Our target is a DUF968 domain-containing protein from an uncultured Caudovirales phage, and the sequence we use may represent just one domain of it.

Here is the target: MKLFPANMSYAQALRSGHLGKIEDRRYLDWVKTLPCCSCHAPADDPHHMWSRGYNGHGSRSPDYFAIPLCRACHDGLHRDVNAWESLHGPQIEHVALTLLRAICEEKLVTARRGG

The binder starts as this helical miniprotein of 94 residues: SEEAREKAERFKLVLKYAFAESPEERKKYYEKLEKYPEEELALYLALGLGIAKAGSEEEAKKLVRKFFKIMGVSAEEIEEYEEELIEEVKKAPQ

Structure prediction before any mutation:
């Protein structure tokens, strides 16, 4: 069973509280094409933001909370998130920048017909 | 509509968070935002950044409509707030 109903847009998921385990491979593939948000080098595996209810060990945030990081910065953030945020700003601000770019480039559709 | 007004007010609160001048002010505004979904707050931050970088008022209005549509607020519902929201961003430090 999908954690996110197939006929539900991002906006509908947000309003209904279903956004918690949204999976969007196309979005993650696009995030991989962006430069690292902390050092601008080519990105590697996207980093899902650690936030309230999403601690990175047993539950990860929605794919729409992924940000681009190169391998070195990804590993650095995982070693010491407080140091990383002190230097580069809170993760949520980088999520916001990534989302802004996604919306401007139409990578995040507001209305979808599900199957 | 009341939803449009409520979300417009949340956007303004997020701007106060984003443009706070001290860590204490940022924490104060973040605490007022804690009850709202983080996913929604991220969209407001993104919209604020987009409006601040917009090259024209027309570009800024398009961004407002795009972001609020994602949040379930139609272009018609947000139209009466567009200028107010853009002005709020433009009067804050860049």
């Amino acid at each position: 069973m999908k954690l996110f109903p197939a006929n539900m847009s991002y906006a509908q998921a947000l309003r209904s509280g279903h956004l918690g385990k949204i999976e969007d491979r196309r979005y993650l593939d696009w995030v991989k094409t962006l430069p690292c948000c902390s050092c601008h080098a080519p990105a590697d595996d996207p980093h899902h933001m650690w936030s309230r209810g999403y601690n990175g060990h047993g539950s990860r945030s929605p794919d729409y909370f992924a940000i681009p990081l190169c391998r070195a910065c990804h590993d650095g953030l995982h070693r010491d998130v407080n140091a990383w945020e002190s230097l580069h700003g809170p993760q949520i601000e980088h999520v916001a920048l990534t989302l802004l770019r996604a919306i401007c480039e139409e990578k995040l559709v507001t209305a979808r017909r599900g199957g | 509509s009341e939803e449009a007004r409520e979300k417009a007010e949340r956007f303004k609160l997020v701007l106060k968070y984003a443009f706070a001048e001290s860590p204490e002010e940022r924490k104060k505004y973040y605490e007022k935002l804690e009850k709202y979904p983080e996913e929604e707050l991220a969209l407001y931050l993104a919209l604020g950044l987009g409006i601040a970088k917009a090259g024209s008022e027309e570009e800024a209005k398009k961004l407002v409509r795009k972001f609020f549509k994602i949040m379930g607020v139609s272009a018609e519902e947000i139209e009466e707030y567009e200028e107010e929201l853009i002005e709020e961003v433009k009067k804050a430090p860049q």

The site is largely helical. One part takes in the target's Y10, A11, L14 and R15, and another runs from I92 to C104, including A96, L97, L100 and I103. Target loops add M49, S51, R52, P62, F65 and E106. The binder meets this surface mainly with its third and fourth helices.

All the structures and binding outcomes we will see are computed, not measured. At each step we make a substitution in the best design so far, which we call the parent, and compare the two.

We begin with Y30T, in the binder's second helix, where the tyrosine has no consistent contact with the target. Predicted binding is unchanged. Threonine finds no partner either, so the ring seems to contribute little, and we keep the starting design as the parent.

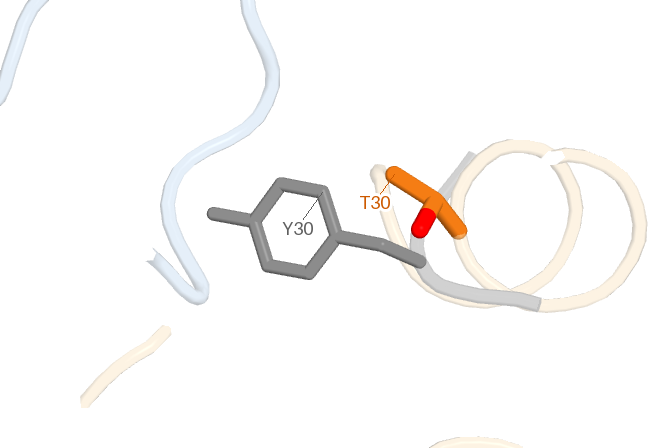
Y30T, with the old binder overlaid on the new pose, the old side chain gray and the new one orange; target residues, blue in these close-ups, are too distant to appear here. Throughout, dashed lines are the polar contacts of just the one model drawn; the text follows the consensus of the predictions, so the two can differ.

Next is L43F, in the third helix, where the leucine rests against the target's Y10. The variant scores above the parent. Phenylalanine keeps Y10 and also reaches target L14 and I103, so the larger ring probably fills a hydrophobic space that leucine only partly occupies. Elsewhere, binder Y36 and E38 gain hydrogen bonds to target R52, and binder A42 meets target I92. We carry L43F forward.

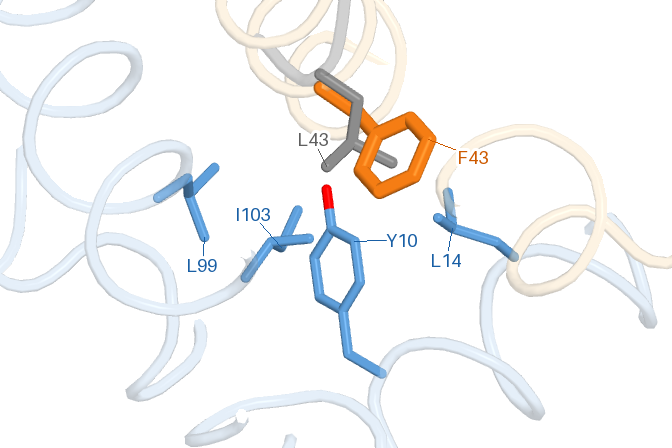
L43F among target residues Y10, L14, L99 and I103.

Two residues along, L45A shortens a leucine that lies against the target's I92. Predicted binding is weaker. The alanine only grazes target A96, and binder A42 loses its own contact with I92. A methyl group is apparently too short to cover this nonpolar patch, so the leucine stays.

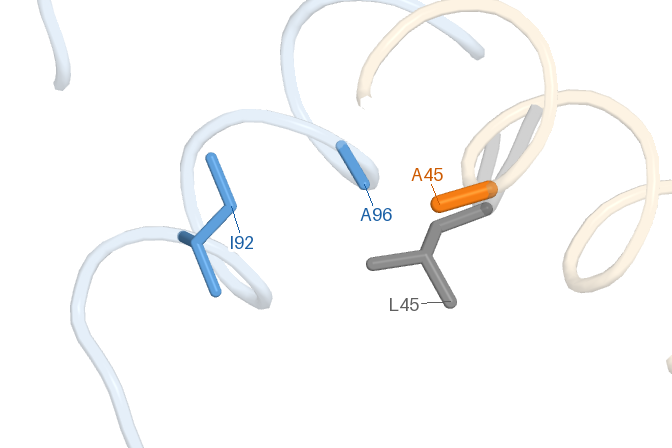
L45A with target residues I92 and A96.

K53V, further along the third helix, replaces a lysine with no regular partner on the target. This variant scores far below the parent, and the binder can no longer be placed with confidence. The contacts don't explain that. Valine, branched close to the backbone, suits a helix less well than lysine, so the binder's own structure might be involved. We keep the lysine.

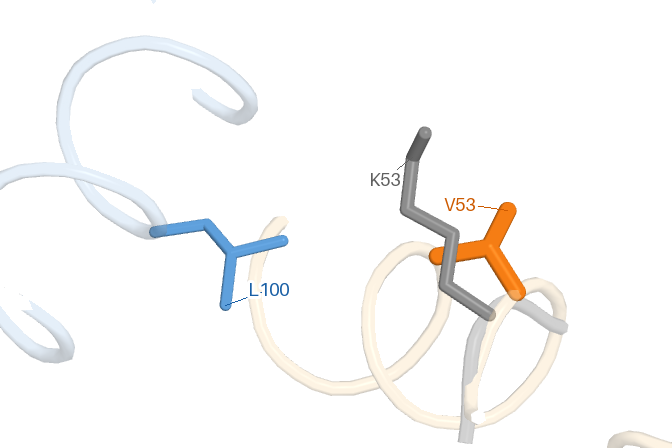
K53V near target residue L100.

Now consider E38I, at the start of the third helix. This glutamate lies against target M49, S51, R52 and I92, forms hydrogen bonds with S51 and the backbone of R52, and makes a salt bridge with R52. The substitution is predicted to impair binding. Isoleucine just brushes target F65, and binder F43, L45 and I70 lose contacts with target L14, I92 and A11, respectively. The likely cost is the polar network, which a hydrocarbon cannot supply. The parent stands.

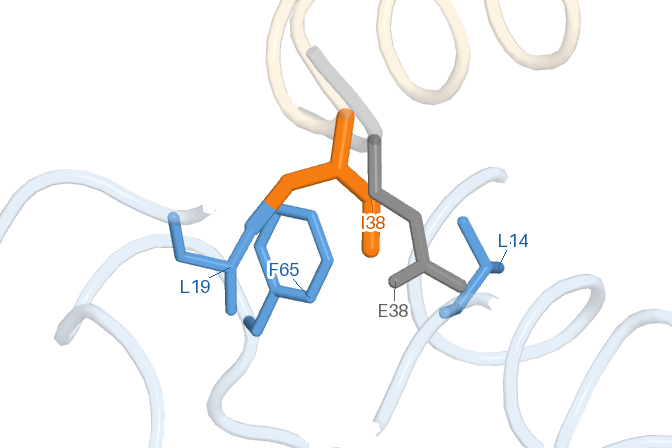
E38I, with the old binder overlaid on the new pose, beside target residues L14, L19 and F65.

We move to the fourth helix for F67L, where the phenylalanine sits against the target's L100 and I103. Predicted binding is reduced. Leucine makes only slight contact with I103, the binder shifts, and its F43 and I70 lose target L14 and A11, respectively. Both side chains are hydrophobic, so the ring's size and shape are probably what seat the binder here. We retain F67.

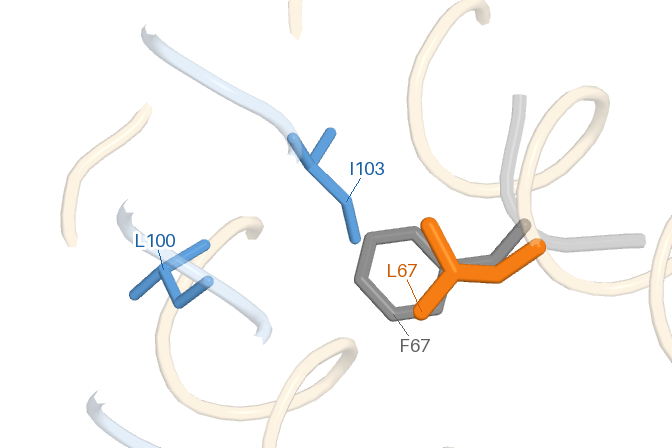
F67L with target residues L100 and I103.

Back in the third helix, A46V enlarges an alanine that nestles against target A96 and L100. Predicted binding is much weaker, and no reliable arrangement of the complex emerges. The helices presumably approach so closely here that two extra methyl groups cannot fit. The alanine remains.

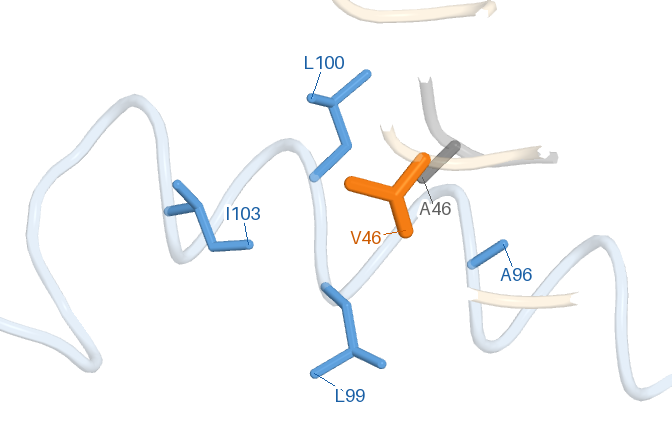
A46V among target residues A96, L99, L100 and I103.

With F43E we return to the binder's ring that spans target Y10, L14 and I103. The result scores far below the parent, and the binder's position becomes uncertain. Burying a carboxylate among these largely nonpolar side chains would mean stripping away its water with little in return, which may explain the size of the loss. We discard this variant.

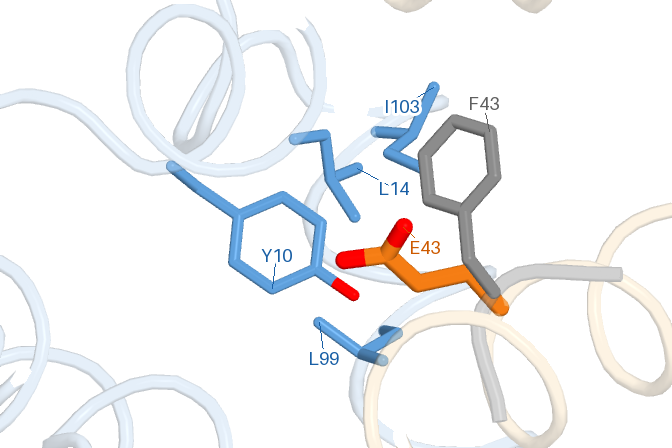
F43E, overlaid on the earlier design's pose, with target residues Y10, L14, L99 and I103.

E38K reverses the charge of the binder glutamate that bonds to target S51 and R52. Predicted binding is weaker. Lysine lies against target F65 but makes none of those bonds, and the backbone of binder Y36 loses its hydrogen bond to R52. Together with the isoleucine result, this suggests that the loop wants a negatively charged hydrogen-bond acceptor. Glutamate stays.

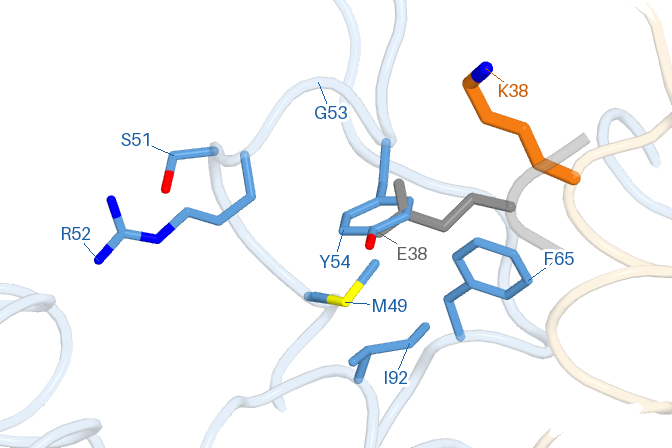
E38K with nearby target residues, including M49, S51, R52, F65 and I92.

I70S is in the fourth helix, where the isoleucine touches target A11 and I103 and its backbone forms a hydrogen bond with target R15. The substitution is predicted to impair binding severely, leaving no dependable model of the complex. Serine could in principle make the same backbone bond, so the more likely cause is the loss of a hydrophobic side chain linking two parts of the site. The parent is kept.

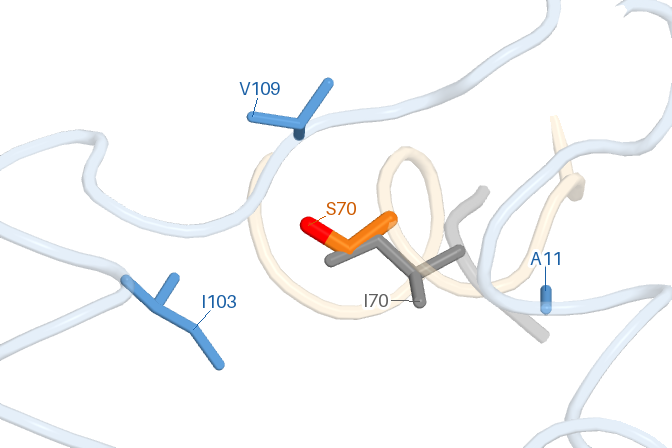
I70S with target residues A11, I103 and V109.

Then comes L49Y, in the third helix, at a leucine that contacts target A96 and L97. Predicted binding is improved. Tyrosine keeps both partners, while binder K66 gains a hydrogen bond to the backbone of target I103. The broader ring may cover this stretch of helix more fully, though the similar contacts leave that uncertain. Our parent is now L43F/L49Y.

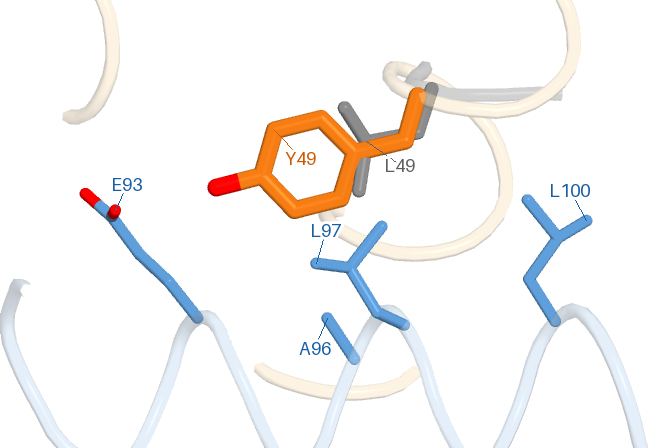
L49Y with target residues E93, A96, L97 and L100.

F43V puts a smaller hydrophobic side chain in place of the ring touching target Y10, L14 and I103. It scores below the parent. Valine makes only glancing contact with Y10 and L14. Binder E39 also loses target P62, and binder K66 loses both its hydrogen bond to I103 and a salt bridge with target E106. Taken together, the variants at position 43 suggest a need for bulk as well as nonpolar character, and we keep phenylalanine.

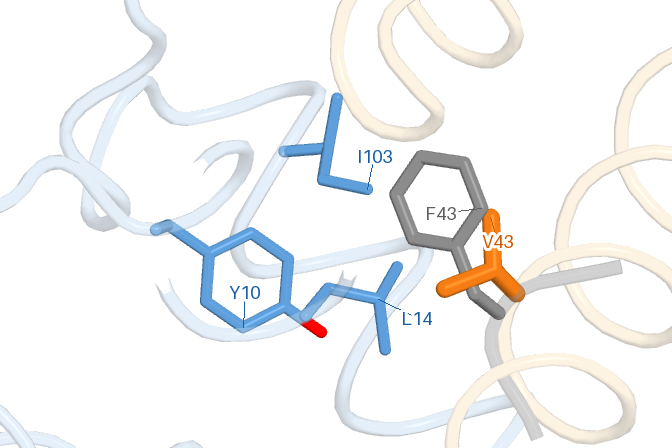
F43V with target residues Y10, L14 and I103.

L41M changes a third-helix leucine that only skims the target's I92. Predicted binding is about the same. The flexible methionine does settle against I92, but this fuller contact brings no evident benefit, perhaps because it lies at the margin of the interface. We stay with leucine.

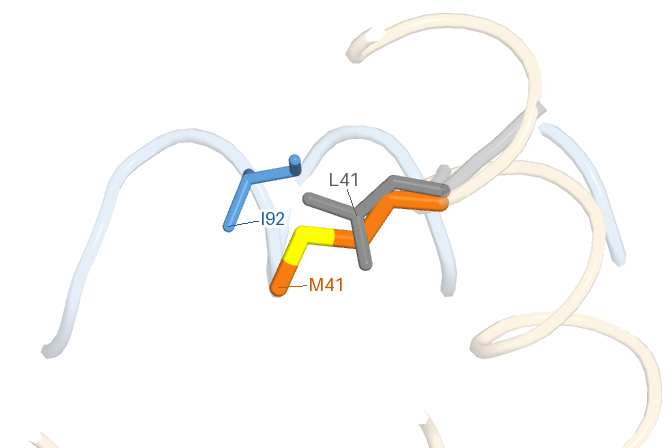
L41M beside target residue I92.

E38Y brings an aromatic ring to the binder position where glutamate bonds to target S51 and R52 and touches M49 and F65. Predicted binding is greatly reduced. Tyrosine contacts target M49, F65 and I92, but the polar bonds vanish, the binder moves, and the backbone of its E39 loses a hydrogen bond to target Y10. Nonpolar contact seems unable to replace the glutamate's network, and the ring's bulk may add to the cost. E38 is retained.

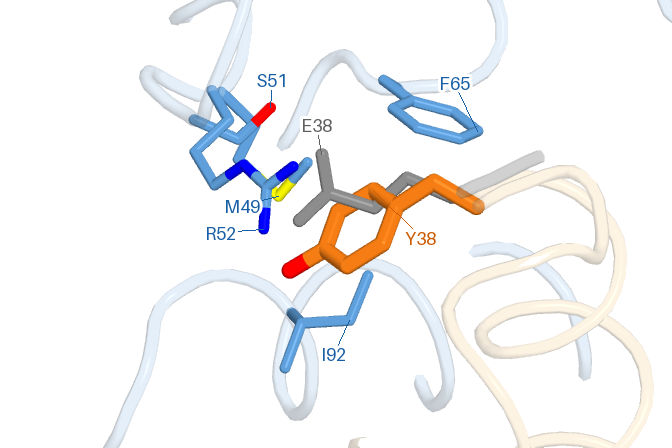
E38Y among target residues M49, S51, R52, F65 and I92.

Over in the first helix, K7A removes a lysine that has no lasting contact with the target. Predicted binding is stronger. Alanine makes no steady contact either, and binder E39, A42 and K66 actually lose interactions with target Y10, I92 and I103, respectively, so the contacts offer no explanation. Alanine favors helices and might stabilize the binder itself, but that is conjecture. K7A joins the parent.

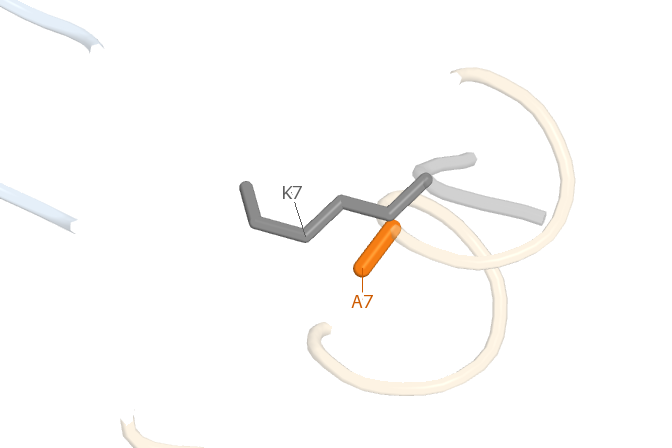
K7A, with no target residue near enough to be drawn.

P37L lies in the binder loop just before the third helix, where the proline lightly touches target L14. This one scores far below the parent. Leucine makes fuller contact with L14, so the loss presumably arises elsewhere. Proline restricts the backbone and may hold this turn in a shape that positions the neighboring E38. We keep the proline.

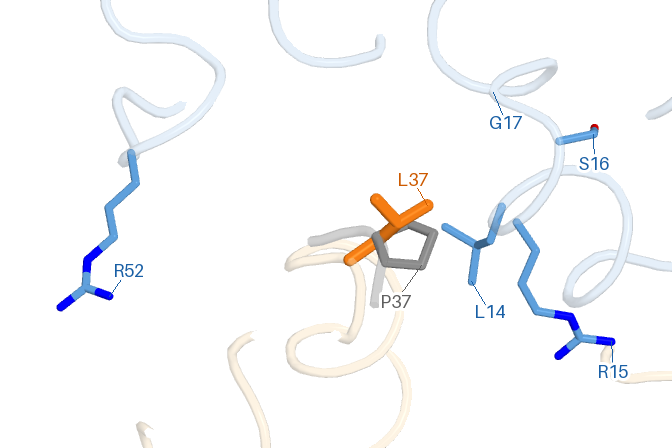
P37L with target residues L14, R15, S16, G17 and R52.

Y30E revisits the second-helix tyrosine, which in the current parent lies against target R52 and forms a hydrogen bond with it. Predicted binding is essentially unchanged. Glutamate makes no consistent contact, despite having a charge that could pair with arginine. As with threonine, the position appears tolerant, and the tyrosine's contact looks dispensable. The parent stays as it is.

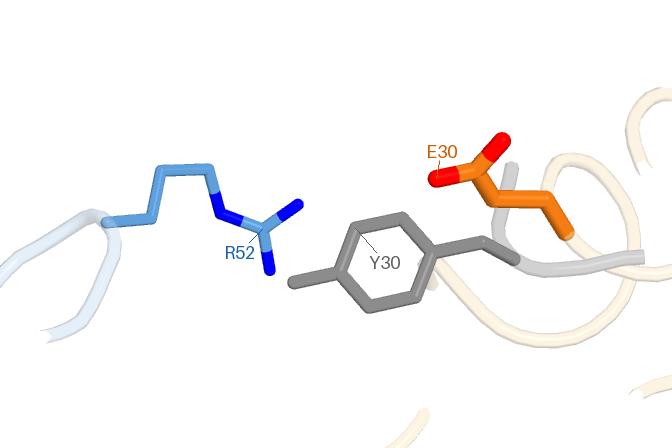
Y30E with target residue R52.

The best design overall is therefore K7A/L43F/L49Y. It scores far above the starting design, and its interface is predicted with confidence.

Here is its sequence: SEEAREAAERFKLVLKYAFAESPEERKKYYEKLEKYPEEELAFYLALGYGIAKAGSEEEAKKLVRKFFKIMGVSAEEIEEYEEELIEEVKKAPQ

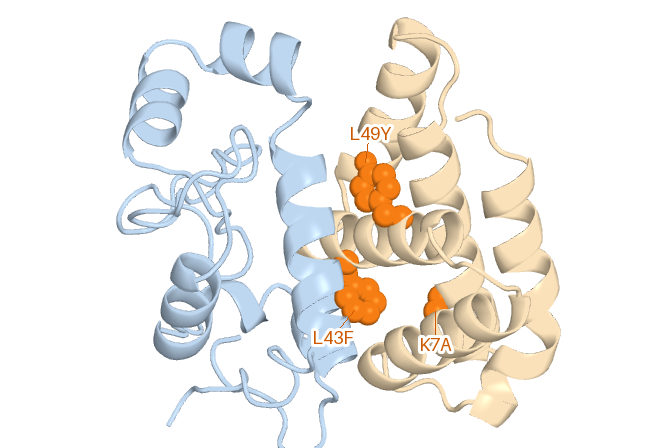
The final complex, with the target pale blue, the binder pale orange and the side chains that differ from the start shown as orange spheres.

So what does this target want from a binder? The predictions favor a closely fitted hydrophobic face on the third and fourth helices. Binder position 43 does best with a large nonpolar ring reaching target L14 and I103. Around it, the preferred residues are phenylalanine at 67 against target L100 and I103, isoleucine at 70 against target Y10 and I103, leucine at 45 against target I92, and tyrosine at 49 along target E93, A96 and L97. Position 46, facing target A96, L99 and L100, appears to need something as small as alanine.

Beside that face, the predictions favor glutamate at binder position 38, engaging the target's S51 and R52, with proline just before it. They also favor lysine at 53 and alanine at 7, for reasons the contacts don't reveal, while positions 30 and 41 tolerate the alternatives tried. What they suggest avoiding is shrinking the large hydrophobic side chains, putting charge at 43 or a small polar residue at 70, crowding position 46, and trading the glutamate's polar bonds for nonpolar contact or a positive charge.